The target is an RNA polymerase sigma factor 70 region 4 type 2 domain-containing protein from Sorangium cellulosum, or possibly one domain of it: MPLVTGEEPSPHGPVEARSVLEVLRLVDPRERAVLVLVGTGEDVTEVARVLRVPVGTAFTRLRRGRRRLAAMLARWPPRRRS

The starting design is a 93-residue minibinder: SDEEKEKAIKIAIERLLKLNGIKGEISIRDVLSSPRLIAILIMHVDLIEQLPNLSDEERKKLDEEIVEIFKKSKGKEAFKKYNELVKEAKKKQ

Backbone model:
């Protein structure tokens, strides 16, 4: 009785979690710091002040971090497909 | 072990979705499309790496506490509460 027939609501769960972990680890720590602070409610100007970097640097790190996450989204199969 | 980390992350993602009203057919896409959920997910992953030996029940409690912190607060305040939570969890190791 094949495991993939008729019951495939989320056959890639472990793979999805591993993919998320691997992508998050590939995001530069400085980019992760900006992603976290912005995501928890700080605006980018405040993030720049907290991290003691120029505002332009904070924007660049945010943009790069989001771009890497967007690339993972583009590859993420929320549906199953061989 | 990497297998245990992957299981813990999957469980954390499912808890995160449930606590934000997103039902069972999880879409990792939905999580990754929200800056707030991304921040919380990064902190769950960081917690798993800092405390790899927690039991499933201990991890469930911490995951739920992290979500509650970021429902009730943001920015530096949320980070302060998160760091205190991690510090207390490390003491109990």
């Amino acid at each position: 009785m094949p495991l993939v027939t008729g019951e495939e609501p989320s056959p890639h769960g472990p793979v999805e979690a591993r993919s998320v972990l691997e992508v998050l680890r590939l995001v530069d720590p400085r980019e992760r710091a900006v992603l976290v602070l912005v995501g928890t409610g700080e605006d980018v100007t405040e993030v720049a002040r907290v991290l003691r970097v120029p505002v332009g640097t904070a924007f660049t790190r945010l943009r790069r971090g989001r771009r890497r996450l967007a690339a993972m989204l583009a590859r993420w199969p929320p549906r199953r497909r061989s | 072990s990497d297998e245990e980390k992957e299981k813990a992350i999957k469980i954390a993602i499912e808890r995160l979705l449930k606590l934000n009203g997103i039902k069972g057919e999880i879409s990792i896409r939905d999580v990754l499309s929200s800056p707030r959920l991304i921040a919380i997910l990064i902190m769950h992953v960081d917690l798993i790496e800092q405390l790899p030996n927690l039991s499933d029940e201990e991890r469930k409690k911490l995951d739920e506490e992290i979500v509650e912190i970021f429902k009730k607060s943001k920015g530096k305040e949320a980070f302060k509460k998160y760091n205190e939570l991690v510090k207390e969890a490390k003491k109990k190791q």

The target site is mostly helical. It offers hydrophobic side chains, including Val20, Leu24, Leu35, Val36, Leu69 and Leu73, along with the charged Arg18, Arg25 and Arg66, and Trp76 in a loop. All structures and binding outcomes here are computed, not measured. Each step edits the current lead, the best binder design so far.

## Step 1: Ile9 and Ile26

Are p.Ile9Val and p.Ile26Asp together good or bad for binding?

Result: Good, by prediction, and both are kept. In helix 1, the smaller Val9 still rests against target Ala17 and Leu21. Loop position 26, previously without a lasting contact, now forms a salt bridge with target Arg79. That pairing may help, though neither edit is tested alone.

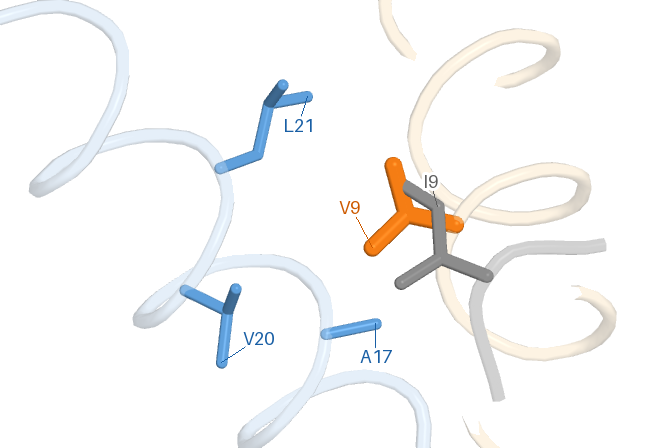
p.Ile9Val, with the old side chain gray, the new one orange, and target Ala17, Val20 and Leu21 blue. Here and below, any dashes link polar atoms that lie close in one sampled model; the discussion ignores those that don't recur across predictions.

## Step 2: Leu32 and Ile38

Do p.Leu32Ile and p.Ile38Gly make a better binder than the current lead?

Result: No, a far poorer one is predicted, and the lead stands. In the lead, Leu32 of helix 2 meets target Met72, Leu73 and Trp76, and Ile38 of helix 3 meets target Leu69. The variant cannot be placed reliably, perhaps because glycine removes packing and both new residues suit a helix less well.

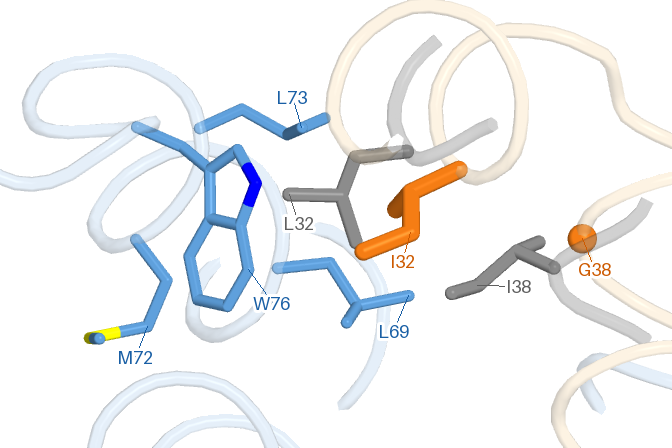
p.Leu32Ile and p.Ile38Gly with target Leu69, Met72, Leu73 and Trp76.

## Step 3: Glu6 and Ile38

What is the expected outcome of p.Glu6Gln with p.Ile38Glu?

Result: Binding is predicted to be impaired, so neither is kept. Gln6 in helix 1 still touches target Arg18 but loses the salt bridge. Glu38 gains one with target Arg66, yet puts a charged side chain against the target's hydrophobic Leu69. Either cost could outweigh the new bridge.

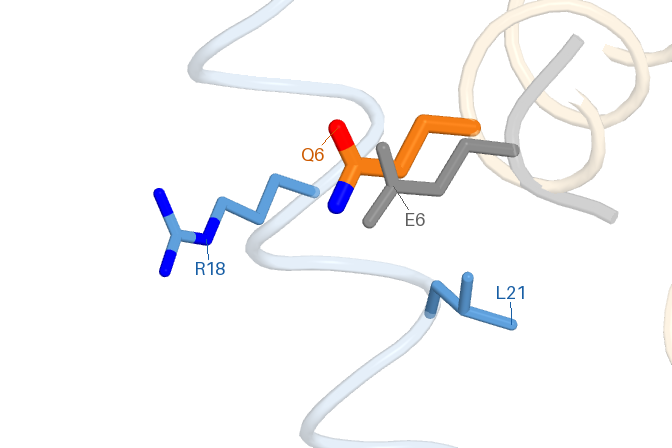
p.Glu6Gln with target Arg18 and Leu21.

## Step 4: Ala39 and Leu41

Is a variant with p.Ala39Asp and p.Leu41Arg at least as good as the current lead?

Result: No, it is predicted to fall far short and is dropped. In helix 3, Ala39 lies against target Val36 and Gly39, while Leu41 grazes target Val20 and Leu24. No dependable binding position emerges for the variant, probably because these nonpolar surfaces cannot compensate for burying charges.

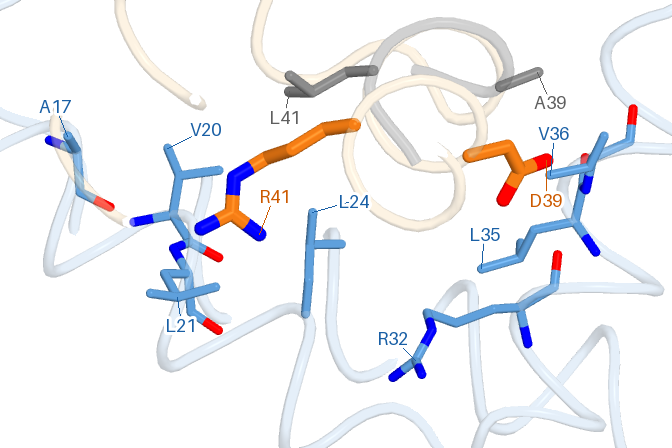
p.Ala39Asp and p.Leu41Arg overlaid on the earlier pose, with target Val20, Leu24 and Val36.

## Step 5: Asp30 and Phe79

The claim is that p.Asp30Glu with p.Phe79Leu improves binding. Agree or disagree?

Result: Agree, modelled binding is better, and both carry forward. Position 30 in helix 2 holds no contact either way, and Leu79 in helix 5 meets target Leu37 as phenylalanine did. Binder Lys74 gains target Thr40 while other contacts disappear, leaving the cause unclear.

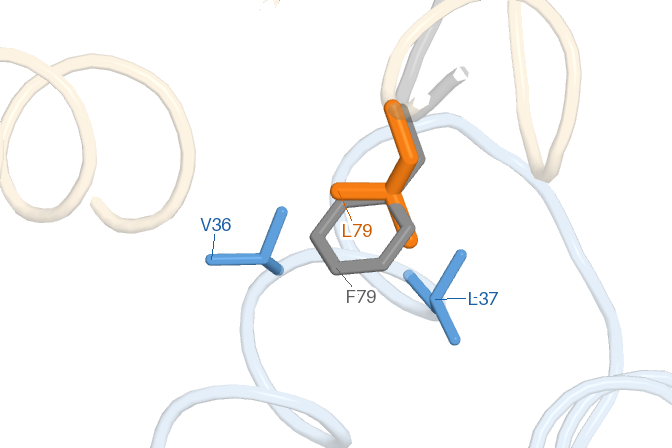
p.Phe79Leu with target Val36 and Leu37.

## Step 6: Lys5 and Arg36

Good or bad for binding: p.Lys5Asn with p.Arg36Glu?

Result: Very bad in the prediction, and the lead stays. Asn5 removes a helix 1 positive charge near target Arg25, which ought to ease repulsion, and Arg36 in helix 3 only brushes target Gly39. These contacts do not explain why the variant has no reliable placement.

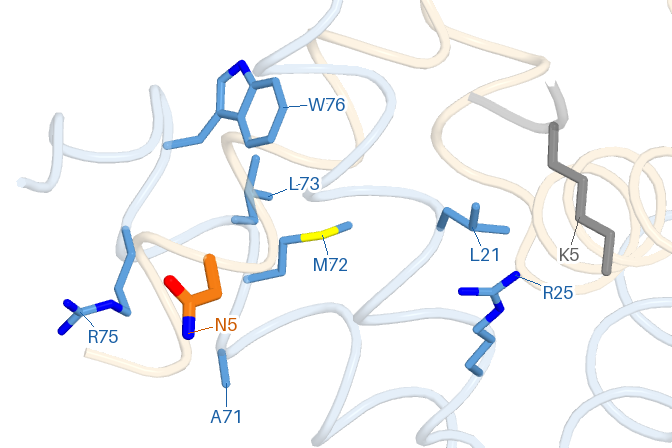
p.Lys5Asn overlaid on the earlier pose, with target residues including Leu21 and Arg25.

## Step 7: Glu65

Is the p.Glu65Lys version a better binder than the current lead?

Result: Yes, it is predicted to be better and becomes the lead. The edit reverses a charge in helix 4, but neither side chain steadily touches the target, so the contacts offer no explanation.

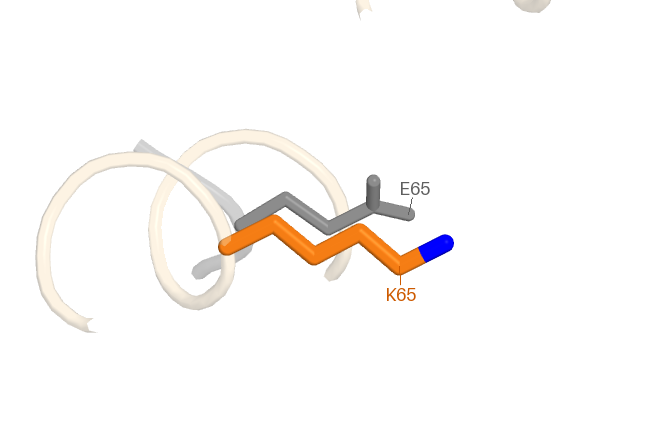
p.Glu65Lys, with no target residue near enough to draw.

## Step 8: Lys10 and Lys76

How should p.Lys10Val with p.Lys76Arg compare with the current lead?

Result: Predicted binding is greatly impaired, and both are discarded. Arg76 in helix 5 keeps lysine's contact with target Val50, but position 10 in helix 1 moves from target Gly13 to Trp76. The binder shifts, and its Glu6 loses the salt bridge to target Arg18. This rearrangement may underlie the decline.

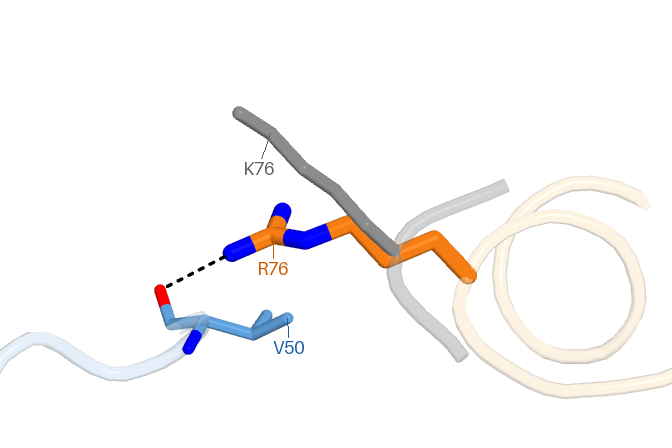
p.Lys76Arg with target Val50.

## Step 9: Leu32 and Pro35

Does p.Leu32Tyr with p.Pro35Met at least match the current lead?

Result: No, its computed binding falls well short, so the lead holds. Tyr32 keeps target Leu73 and adds Leu69, but gives up Met72 and Trp76. In helix 3, Met35 presses on target Leu35, Val38 and Arg66, where proline made only light contact. Binder Arg29 loses its hydrogen bond to the backbone of target Trp76, suggesting that the added bulk disturbs the fit.

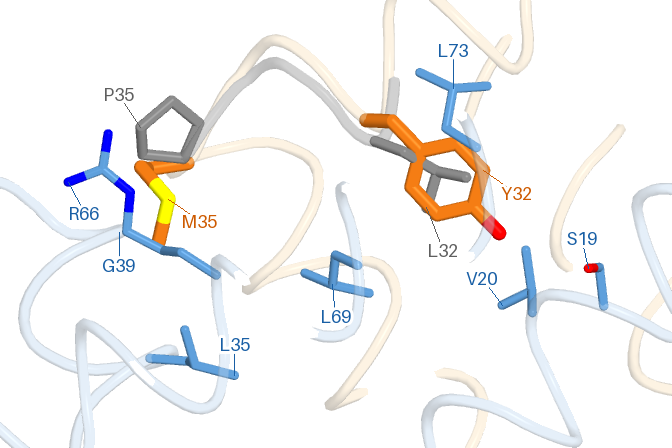
p.Leu32Tyr and p.Pro35Met with target Leu35, Arg66, Leu69 and Leu73.

## Step 10: Glu25 and Arg29

Agree or disagree: p.Glu25Trp with p.Arg29Phe gives a better binder?

Result: Disagree; it is modelled to bind far worse and is set aside. Loop residue Trp25 gains a contact with target Ala74. In helix 2, however, Arg29 both lies against target Leu73 and Trp76 and hydrogen-bonds to their backbone, whereas Phe29 does neither. Losing this anchor may be why the binder shifts.

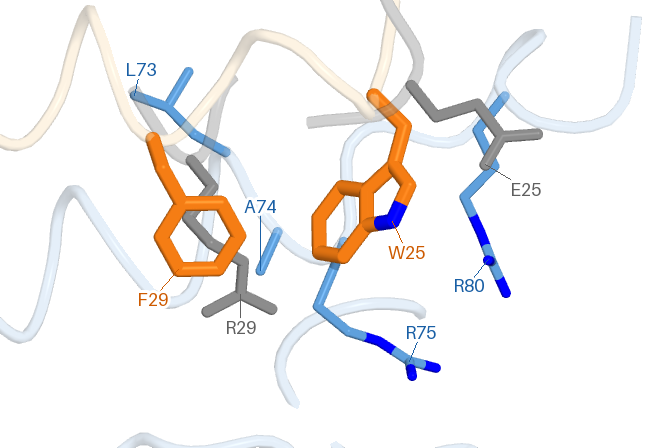
p.Glu25Trp and p.Arg29Phe, with the old binder overlaid on the new pose beside target Leu73, Ala74, Arg75 and Arg80.

## Step 11: Ile28 and Phe70

Are p.Ile28Val and p.Phe70Leu good or bad for binding?

Result: Bad, as computed, and neither is retained. Val28 in helix 2 keeps target Trp76 but no longer reaches His12, while Leu70 in helix 4 still meets target Thr40. The salt bridge from binder Asp2 to target Arg25 also goes. Smaller side chains may fill the interface less well.

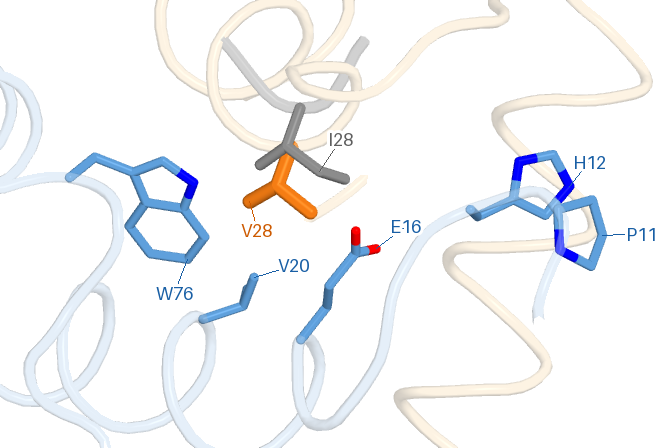
p.Ile28Val with target His12, Val20 and Trp76.

## Step 12: Ile38 and Leu51

Do p.Ile38Leu and p.Leu51Val make a better binder?

Result: Yes, the prediction improves, and this becomes the current lead. Leu38 keeps target Leu69 and also reaches Leu35, while loop position 51 has no stable contact before or after. Leucine's shape plausibly fits this hydrophobic patch better, though its effect is not isolated.

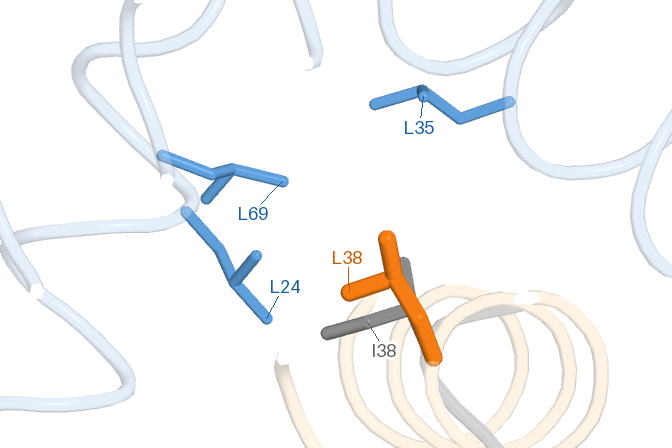
p.Ile38Leu with target Leu24, Leu35 and Leu69.

## Step 13: Arg29 and Ile42

What outcome is expected from p.Arg29Met with p.Ile42Leu?

Result: Modelled binding is sharply impaired, and the lead is unchanged. Met29 still touches target Leu73 but cannot donate arginine's hydrogen bonds to the target backbone, a plausible cost. Leu42 in helix 3 retains target Leu24, Arg32, Leu35 and Val36, although binder Ile13 and Leu41 lose target Val20.

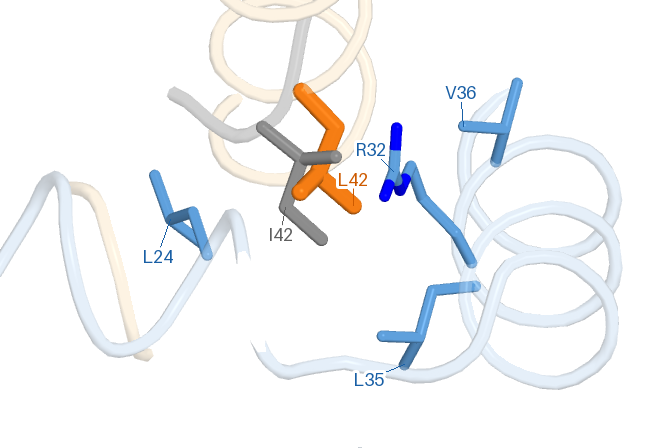
p.Ile42Leu with target Leu24, Arg32, Leu35 and Val36.

## Step 14: Arg29 and Lys74

Does p.Arg29Leu with p.Lys74Met clear the bar set by the current lead?

Result: No, it is predicted to miss by a wide margin and is dropped. Leu29 contacts target Leu73 and Trp76 without the backbone hydrogen bonds, again suggesting that packing cannot replace them. Loop position 74 trades target Thr40 and Glu42 for Gly41, which may also matter.

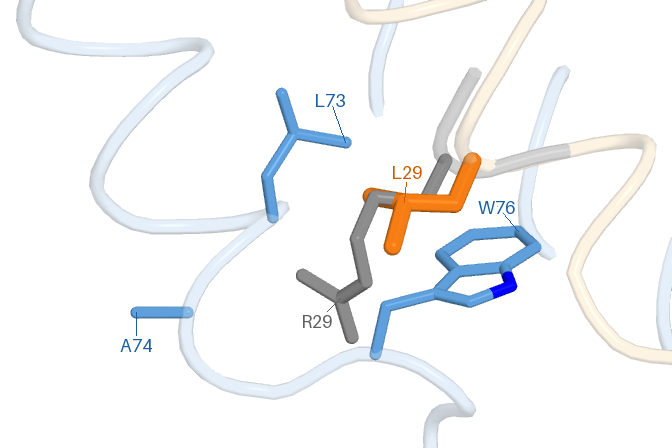
p.Arg29Leu with target Leu73, Ala74 and Trp76.

## Step 15: Lys10 and Lys76

The claim is that p.Lys10Glu with p.Lys76His binds better. Agree or disagree?

Result: Disagree; predicted binding is about equal, so the lead remains. Glu10 keeps target Gly13 and adds Pro14 and Ala17. His76 settles against target Val50, which lysine only skims. The extra contacts bring no evident net benefit.

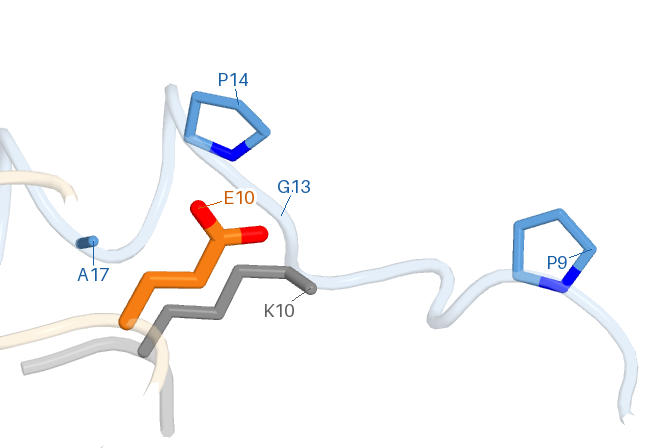
p.Lys10Glu with target Gly13, Pro14 and Ala17.

## Step 16: Arg36 and Ala39

Good or bad for binding: p.Arg36Ile with p.Ala39Asp?

Result: Very bad, by prediction, and neither is kept. The variant has no trustworthy placement. Aspartate probably suits target Val36 and Gly39 poorly compared with alanine. Still, binder Arg36, despite scarcely touching target Gly39, is also replaced in step 6 with a similar outcome, so either edit could be responsible.

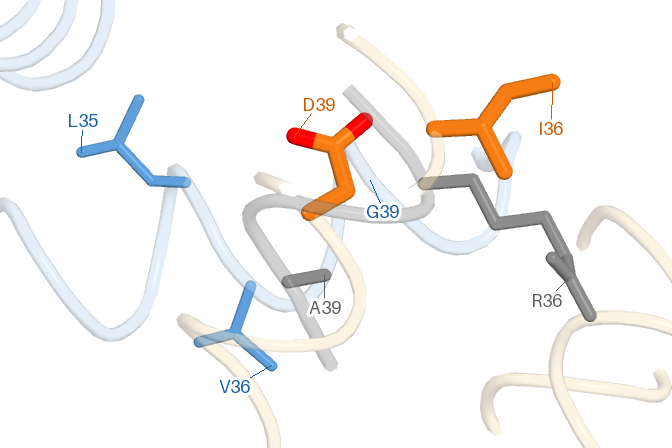
p.Ala39Asp and p.Arg36Ile with target Leu35, Val36 and Gly39.

## Step 17: Ile13 and Ala39

Is the version with p.Ile13Phe and p.Ala39Gly a better binder than the current lead?

Result: Yes, it is computed to be better, and both are adopted. Phe13 in helix 1 loses isoleucine's contact with target Val20, and binder Gly39 only grazes target Leu35 and Val36. Binder Phe70 now reaches target Gly39. Removing alanine's methyl group may allow a closer approach, but the contacts leave this uncertain.

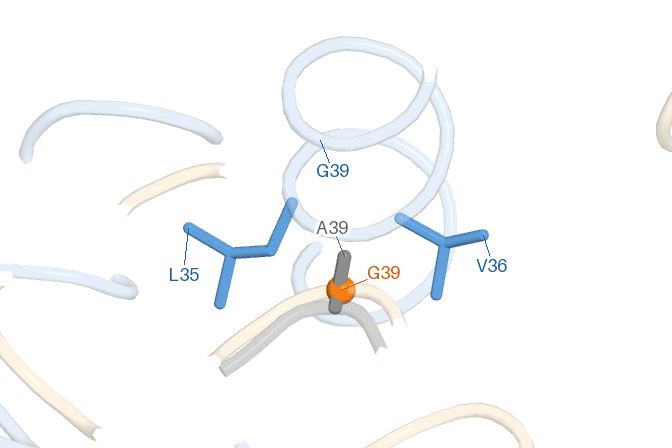
p.Ala39Gly with target Leu35, Val36 and Gly39.

## Step 18: Lys10 and Ile28

What is the expected outcome of p.Lys10Ala with p.Ile28Leu?

Result: Predicted binding is comparable, and the lead is retained. Ala10 touches target Ala17 more lightly than lysine does, while Leu28 keeps target Trp76 and adds Val20. The edits may each be neutral, or may offset each other.

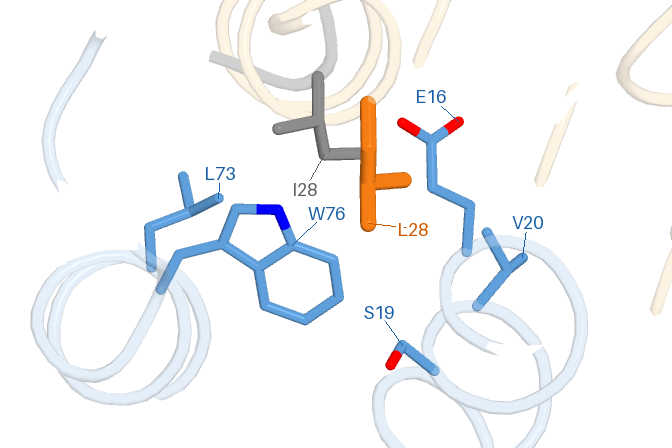
p.Ile28Leu with target Val20, Leu73 and Trp76.

## What this target wants

The best design carries p.Ile9Val, p.Ile13Phe, p.Ile26Asp, p.Asp30Glu, p.Ile38Leu, p.Ala39Gly, p.Leu51Val, p.Glu65Lys and p.Phe79Leu. Its interface is confidently modelled, and it is predicted to bind far better than the start.

Its sequence is: SDEEKEKAVKIAFERLLKLNGIKGEDSIREVLSSPRLLGILIMHVDLIEQVPNLSDEERKKLDEKIVEIFKKSKGKEALKKYNELVKEAKKKQ

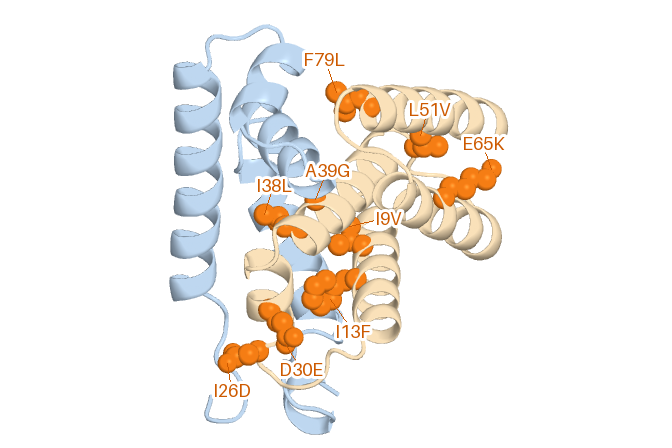
The final complex, with the target pale blue, the binder pale orange and side chains that differ from the start as orange spheres.

The predictions favor a hydrophobic center on binder helix 3: Leu38 against target Leu35 and Leu69, and Leu41, Ile42 and Val45 around target Leu24, with a tiny, uncharged residue at binder position 39. Around this, binder Val9 covers target Val20 and Leu21, binder Phe70 meets target Thr40, and binder Leu79 meets target Leu37.

On helix 2, they favor isoleucine or leucine at 28 against target Trp76, and Leu32 and Arg29 against target Leu73. Every variant replacing Arg29 fares far worse, although each carries a second edit and the arginine's backbone hydrogen bonds are absent from the final model. Acidic binder residues suit the target's arginines, with Asp2 and Glu49 pairing with target Arg25, and Glu6 beside target Arg18.

The predictions argue against charge at binder positions 38, 39 and 41, glycine at 38, added bulk at 32 and 35 together, and replacing Arg29 or Arg36. These cautions all come from paired edits, so they are less certain for any single position.